Editing a nanobody against the DNA repair protein MmcB-related protein

The starting design was a nanobody of 112 residues, modelled against an exposed strand of an MmcB-related DNA repair protein from Alphaproteobacteria. All structures and outcomes described here were computed, and none has been tested in the laboratory. Residues are numbered sequentially along each chain, without an antibody numbering scheme.

Target sequence: MEQSRNIVTEEVSRGVCRLLVNMGLAVLSEFKLGNGRRMDVMGLDPKGRFTGVEIKSGAADFKADGKWPEYLPYCDAFYFAVRADFPRELLPEGCGIIVADVWDGAILRPAPPSSHAASLNGSRRRAQTIAFARAAAMRLSDP

Starting nanobody: EVQLVESGGGLVQAGGSLRLSCVASGINYKIPNMAWYRQPPGNERDWVATINKKYTGYADSVKGRFTVSRDNAKNTLYLQMNSLEPEDTATYYCWDIVRNIWGQGTLVTVSS

Co-folded model of the target and the binder:
């Protein structure tokens, strides 16, 4: 279960990153948020908008994580990313859905706009933009 | 450069049907991950349907009544709308999700 979950997560992450890069976003995996949680993939567009993606490997994975709403204040758009065989009816209405595998990702349900979820305020956006830039620079300079 | 042009909107009575088209222009353009959105008068754009290589997705409000499809030879995305209701009245837009390109919209008015 643990090993299978890790493999699925890695495969879906590759498809998600490919999708977001093709959409013109810069991406970081395992991005730490201001509340101490980690986003599986965080994308940043040229206008400073953040797309957060949480990967779910199966129904048990989703049901075990009741804290996913804590990601919403840190995203302009929020998606769950799953493989094609995931029971998508378990996913809440207030988020987008990406279907992905190791080779490819596609949006199945676009994330709702700010009218459905908390958006980044100006001070949180500034702090997160700095954190994203620092994380990217430190990963590049890591010996 | 890619442009998207919707057509097929018009006035229709409740219970009726319309087929919308979204023609994509551009050298070597292939219909990728695309969506239909609609904007009812005085409201924000709402998701209607999504299509990609393998899958389609629909908003609950249109499931069973609307069908998204594509013709890759014509670079055209379609939305077949059946059993239309007055609440389906809106301007309908197609969207290339990856390139973030929108068409200009086609108006659908459903009268009772």
């Amino acid at each position: 279960m643990e090993q299978s979950r890790n493999i699925v997560t890695e495969e879906v992450s590759r498809g998600v990153c490919r999708l977001l890069v093709n959409m013109g976003l810069a991406v970081l995996s395992e991005f730490k948020l201001g509340n101490g949680r980690r986003m599986d993939v965080m994308g940043l567009d040229p206008k400073g908008r953040f797309t957060g993606v949480e990967i779910k490997s199966g129904a048990a994975d989703f049901k075990a994580d009741g804290k996913w709403p804590e990601y919403l204040p840190y995203c302009d758009a929020f998606y769950f990313a799953v493989r094609a065989d995931f029971p998508r009816e378990l996913l809440p209405e207030g988020c987008g859905i990406i279907v992905a595998d190791v080779w490819d990702g596609a949006i199945l349900r676009p994330a709702p706009p700010s009218s459905h979820a908390a958006s980044l305020n100006g001070s949180r956006r500034r702090a997160q933009t700095i954190a994203f830039a620092r994380a990217a620079a430190m990963r590049l300079s890591d010996p | 450069e890619v442009q998207l042009v919707e057509s097929g909107g018009g006035l229709v009575q409740a219970g009726g049907s319309l087929r919308l088209s979204c023609v994509a222009s551009g050298i070597n353009y292939k219909i990728p991950n695309m969506a239909w959105y609609r904007q009812p008068p005085g409201n924000e754009r709402d998701w209607v349907a999504t299509i990609n290589k393998k899958y389609t997705g629909y908003a609950d409000s249109v499931k069973g009544r609307f069908t998204v499809s594509r013709d890759n030879a014509k670079n055209t995305l379609y939305l077949q709308m059946n059993s239309l209701e007055p609440e389906d009245t809106a301007t309908y837009y197609c969207w290339d999700i990856v390139r973030n390109i929108w068409g200009q919209g086609t108006l659908v008015t459903v009268s009772s």

The nanobody's Asn33, in CDR1, hydrogen bonded to the backbone of target Ile107 and lay against Ala106 and Ile107. In CDR2, Thr50 touched target Leu108 and bonded to its backbone, Asn52 met target Ala106, and Tyr55 rested on target Ala84 and Val99. In CDR3, Ile97 packed against target Ile107, while Val98 reached Asn22 and Met23 on a target helix.

The nanobody's Tyr37, Trp47 and Trp95 gathered around target Pro110, with Trp47 also touching Arg109. Its framework residue Asp60 sat near the similarly charged target Glu93. This design was the first baseline, the best design so far against which a variant was compared.

Gly57Asn, in CDR2, was disfavored by the calculation. The glycine had only grazed target Leu108, whereas the asparagine packed against it and hydrogen bonded to its backbone. These added contacts did not explain the poorer result, and the edit was set aside.

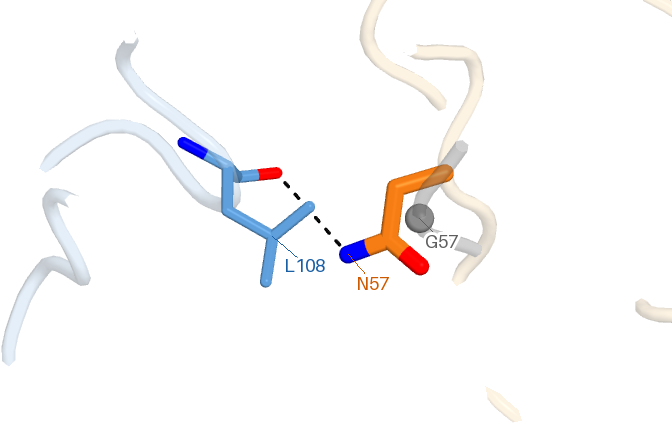
Gly57Asn beside target Leu108, with the old side chain in gray, the new one in orange and target residues in blue. Each close-up shows one of several predicted models, with close polar atoms joined by dashes; some don't hold up in repeat predictions, and the text doesn't count them.

With Asn33Gln, predicted binding was stronger. Like the asparagine, the glutamine bonded to the backbone of target Ile107 and touched Ala106. It no longer packed on Ile107, but it added a hydrogen bond to the backbone of Gly105. Nearby, the nanobody's Tyr55 replaced Asn52 against target Ala106. Glutamine carries the same amide on a chain one carbon longer, and that reach probably let it pair with more of the strand's exposed backbone. This variant became the baseline.

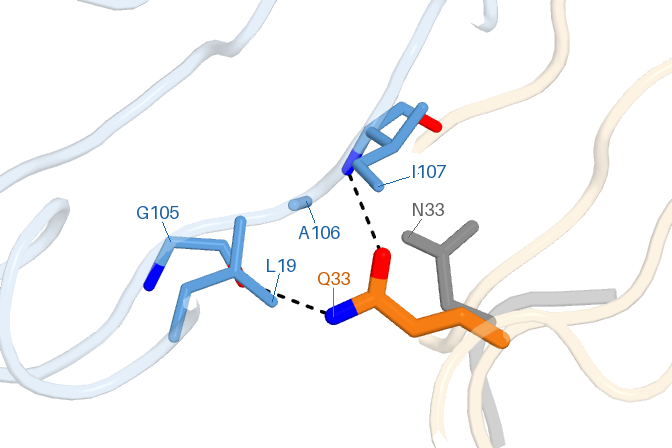
Asn33Gln with target Leu19, Gly105, Ala106 and Ile107.

Lys54Leu was predicted to be severely damaging. In the baseline, this CDR2 lysine formed a salt bridge with target Asp101; with leucine, the nanobody could not be placed on the target with confidence. Leucine offers an acidic side chain neither a positive charge nor a hydrogen bond, so losing the ion pair was a plausible cause. Lys54 was retained.

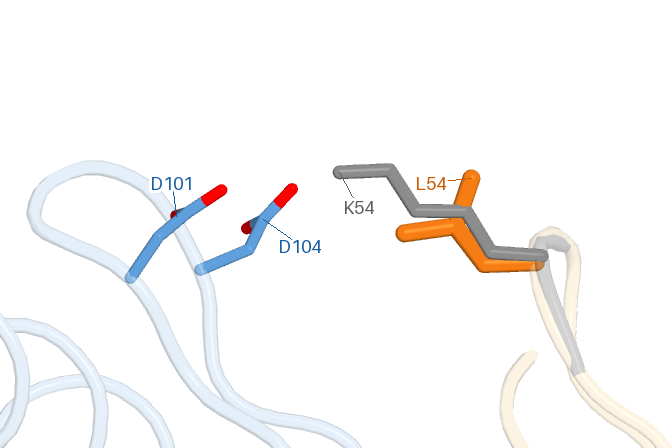
Lys54Leu with target Asp101 and Asp104.

The modelled interface deteriorated sharply with Gly57Leu. The glycine had made only marginal contact with target Leu108, and the variant yielded no reliable binding arrangement. Placing one leucine beside another might look like an easy hydrophobic gain, but a bulky group with no way to bond to the backbone may have fitted poorly here. The baseline was unchanged.

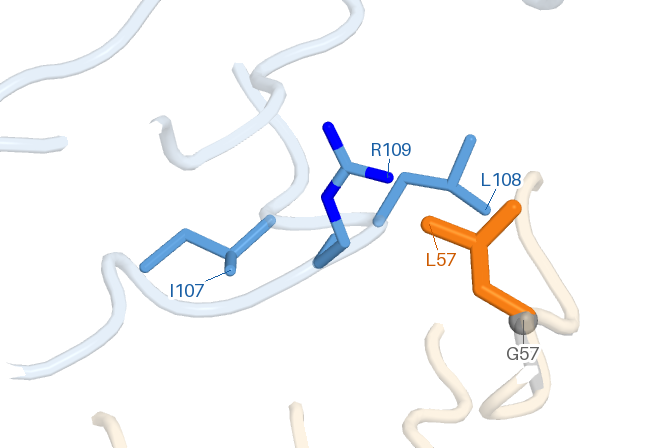
Gly57Leu, laid onto the earlier design's pose, with target Ile107, Leu108 and Arg109.

Thr50Pro was strongly disfavored. The threonine had both touched target Leu108 and hydrogen bonded to its backbone, and with proline the position of the nanobody became uncertain. Proline has no hydroxyl and no backbone NH, and its ring restricts the chain, so it could have removed the bond and distorted the start of CDR2 as well. The threonine stayed.

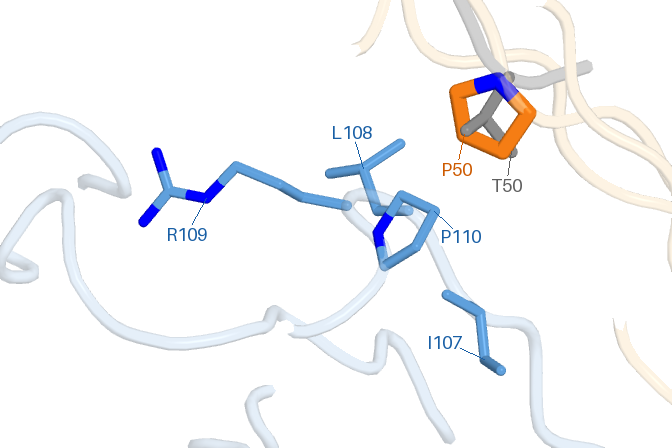
Thr50Pro with target Ile107, Leu108, Arg109 and Pro110.

For Gly57Val, predicted binding was much weaker. The valine did pack against target Leu108, which the glycine had hardly reached, but the nanobody's Tyr55 lost its contact with target Ala106. Valine branches close to the main chain and may have disturbed the loop while supplying no hydrogen bond in return. The edit was dropped.

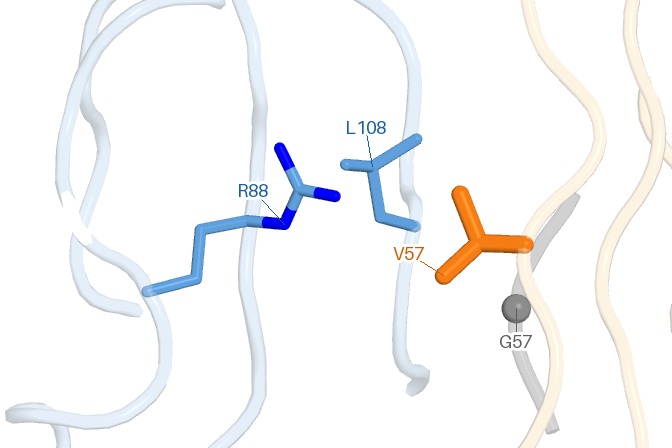
Gly57Val with target Arg88 and Leu108.

Ile97Glu, in CDR3, caused a large deterioration in the modelled interface. The isoleucine had lain against target Ile107, and the glutamate variant had no dependable pose. Burying a carboxylate against hydrocarbon costs it favorable interactions with water, which probably made it a poor substitute. Ile97 remained in the baseline.

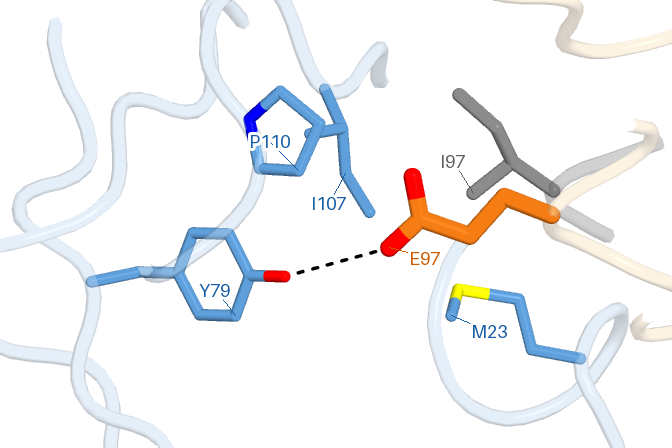
Ile97Glu with target Met23, Tyr79, Ile107 and Pro110.

The calculation disfavored Thr56Phe. Both the threonine and the phenylalanine only brushed target Leu108, so the large aromatic ring bought no real packing. The contacts gave no clear reason for the decline, and the edit was not kept.

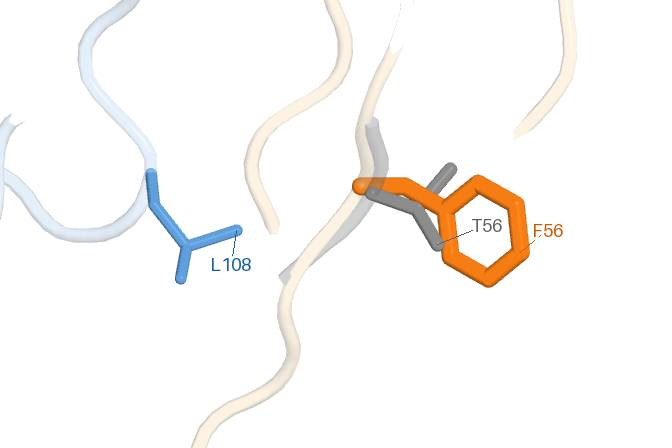
Thr56Phe beside target Leu108.

Tyr55Arg made predicted binding far weaker. The tyrosine had covered target Ala84, Val99 and Ala106. The arginine still touched Ala84 and Val99, but Ala106 passed to the nanobody's Asn52, and the new positive charge lay close to target Arg88. Repulsion, together with the loss of a flat ring on a nonpolar patch, was a likely explanation. Tyr55 was retained.

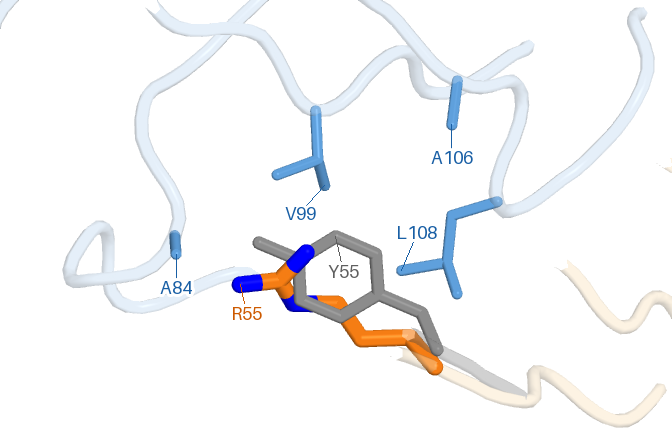
Tyr55Arg with target Ala84, Val99, Ala106 and Leu108.

Gly57Asn, now made on the baseline containing Gln33, was predicted to be advantageous. As before, the asparagine turned a glancing contact with target Leu108 into packing and a backbone hydrogen bond. This time the nanobody's Tyr55 also shifted, leaving target Ala84 and gaining Leu108.

The same edit had been disfavored in the starting design, which differed only at position 33. Its value therefore seemed to depend on context, perhaps because Gln33 changed how CDR2 settled on the strand, although the asparagine's own contacts did not distinguish the two cases. The baseline now carried Asn33Gln/Gly57Asn.

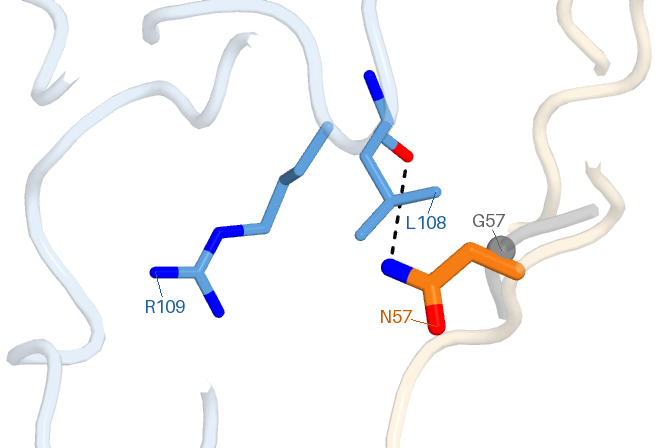
Gly57Asn with target Leu108 and Arg109.

Gln33Tyr was predicted to be highly damaging. The glutamine's bonds to the backbone of target Gly105 and Ile107 disappeared, along with its contact with Ala106, and the tyrosine lay instead against Leu19 and Met23 on the helix. The nanobody's Lys54 lost its salt bridge with target Asp101, and Tyr55 left target Val99.

There were apparent compensations: Thr50 gained target Ile107 and Pro110, Asn52 regained target Ala106, and Asp60 moved away from target Glu93. Such widespread changes suggested that the ring had shifted the nanobody at the expense of more valuable polar contacts. Gln33 stayed.

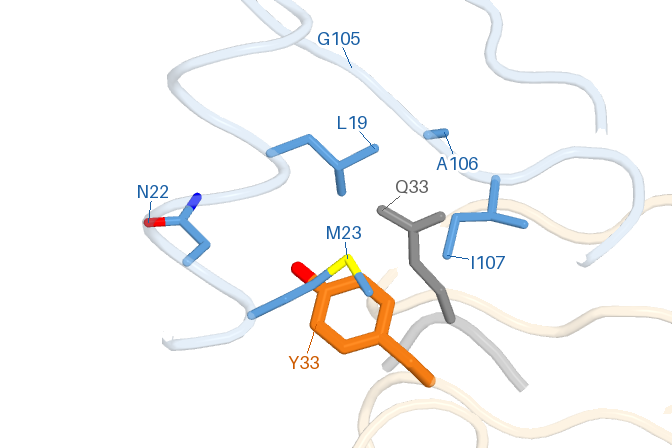
Gln33Tyr with target Leu19, Asn22, Met23, Gly105, Ala106 and Ile107.

With Thr50Gln, the modelled interface deteriorated greatly. No convincing complex emerged to replace the one in which threonine touched target Leu108 and bonded to its backbone. Glutamine can form hydrogen bonds, so polarity alone was evidently insufficient. Taken with the proline result, this suggested that the site needed threonine's compact shape as well as its bonding ability, and Thr50 was kept.

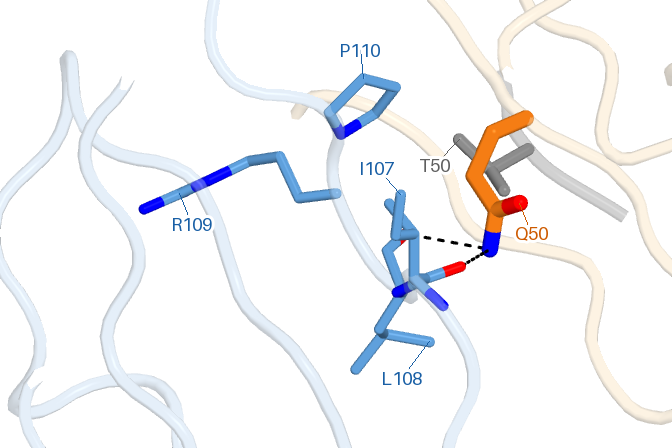
Thr50Gln with target Ile107, Leu108, Arg109 and Pro110.

Ile97Gln was heavily disfavored by the calculation. Where isoleucine had packed on target Ile107, glutamine left the nanobody without a trustworthy placement. Because this neutral amide shared the fate of glutamate, negative charge was unlikely to be the whole problem. Losing a branched hydrophobic side chain would account for both results. The baseline stood.

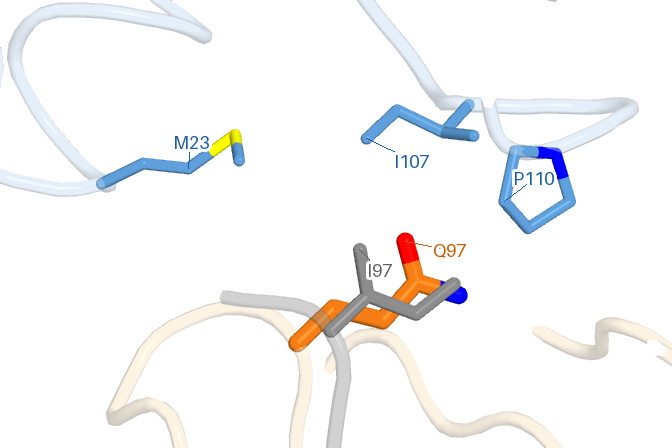
Ile97Gln with target Met23, Ile107 and Pro110.

Predicted binding fell steeply with Gln33His. The histidine packed on target Ala106 and Ile107 but did not reproduce the glutamine's bonds to the backbone of Gly105 and Ile107. The salt bridge between the nanobody's Lys54 and target Asp101 was also lost, as it had been with tyrosine. A rigid ring, even a polar one, seemed unable to follow the strand as a flexible amide did. The edit was discarded.

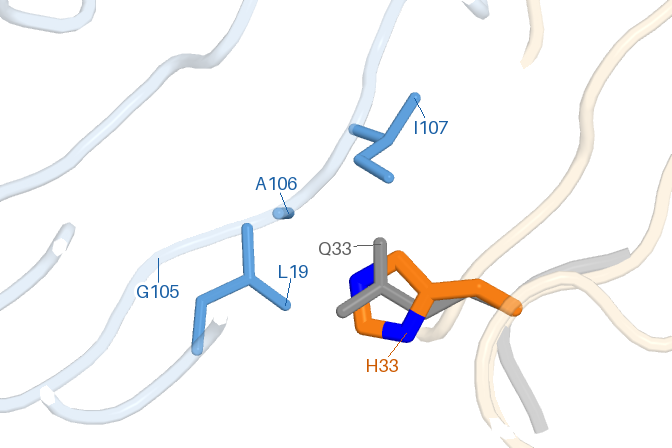
Gln33His with target Leu19, Gly105, Ala106 and Ile107.

Val98Ile improved the modelled interface. In the baseline, this CDR3 valine touched only target Met23, having lost its original contact with Asn22, whereas the isoleucine reached both. The extra carbon probably filled space against the helix while preserving the branched, nonpolar character of the position. The edit was carried forward.

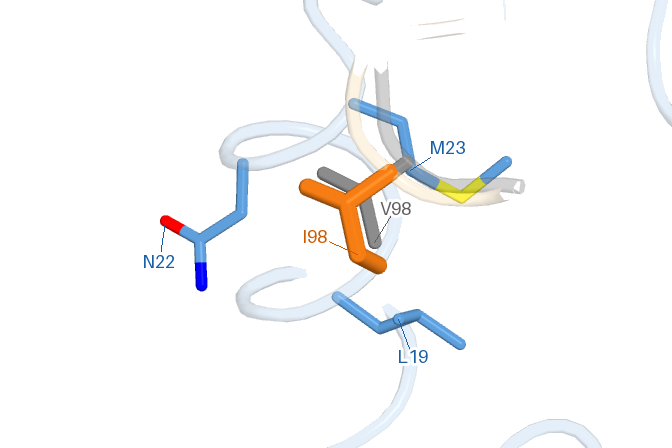
Val98Ile with target Leu19, Asn22 and Met23.

The best design overall was Asn33Gln/Gly57Asn/Val98Ile. Its predicted binding was much stronger than that of the starting design, and its interface was modelled with confidence.

Final nanobody: EVQLVESGGGLVQAGGSLRLSCVASGINYKIPQMAWYRQPPGNERDWVATINKKYTNYADSVKGRFTVSRDNAKNTLYLQMNSLEPEDTATYYCWDIIRNIWGQGTLVTVSS

In this complex, the nanobody's Gln33, Thr50 and Asn57 kept their bonds to the target backbone, and Asn52 also bonded to the backbone of target Ile107. Lys54 paired with both Asp101 and Asp104 of the target, while Tyr55 lay across target Val99, Ala106 and Leu108.

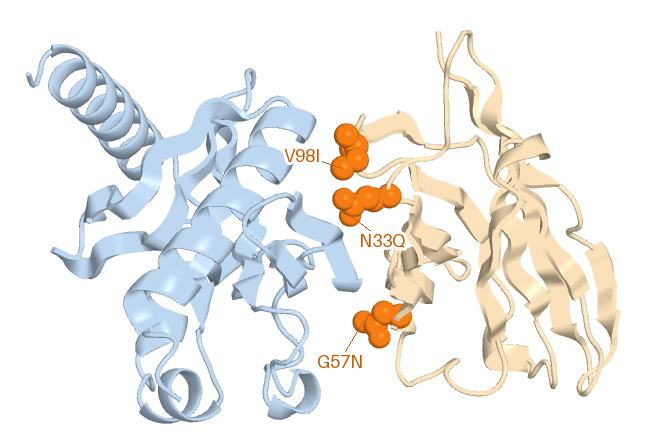
The whole final complex, with the target in pale blue, the nanobody in pale orange and the side chains that differ from the start as orange spheres.

Against this target, the predictions favor a binder that hydrogen bonds to the exposed backbone from Gly105 to Leu108 through polar side chains of suitable length. On this nanobody, that means glutamine at 33, threonine at 50 and asparagine at 57, the last favored only once Gln33 was present. Around them, the predictions favor lysine at 54 for the target's aspartates, tyrosine at 55 for the nonpolar patch, and isoleucines at 97 and 98 against target Ile107 and the helix, respectively. The aromatic residues around target Pro110 were never edited, nor was the nanobody's Asp60, which remained near target Glu93, so their contributions are untested.

The calculations argue against rings at 33, proline or glutamine at 50, leucine at 54, phenylalanine at 56, hydrophobic branches at 57, polar replacements at 97 and a positive charge at 55, close to target Arg88. Extra packing was favored where it came from a modest extension of an existing contact, and disfavored where it came at the cost of hydrogen bonds to the target's backbone.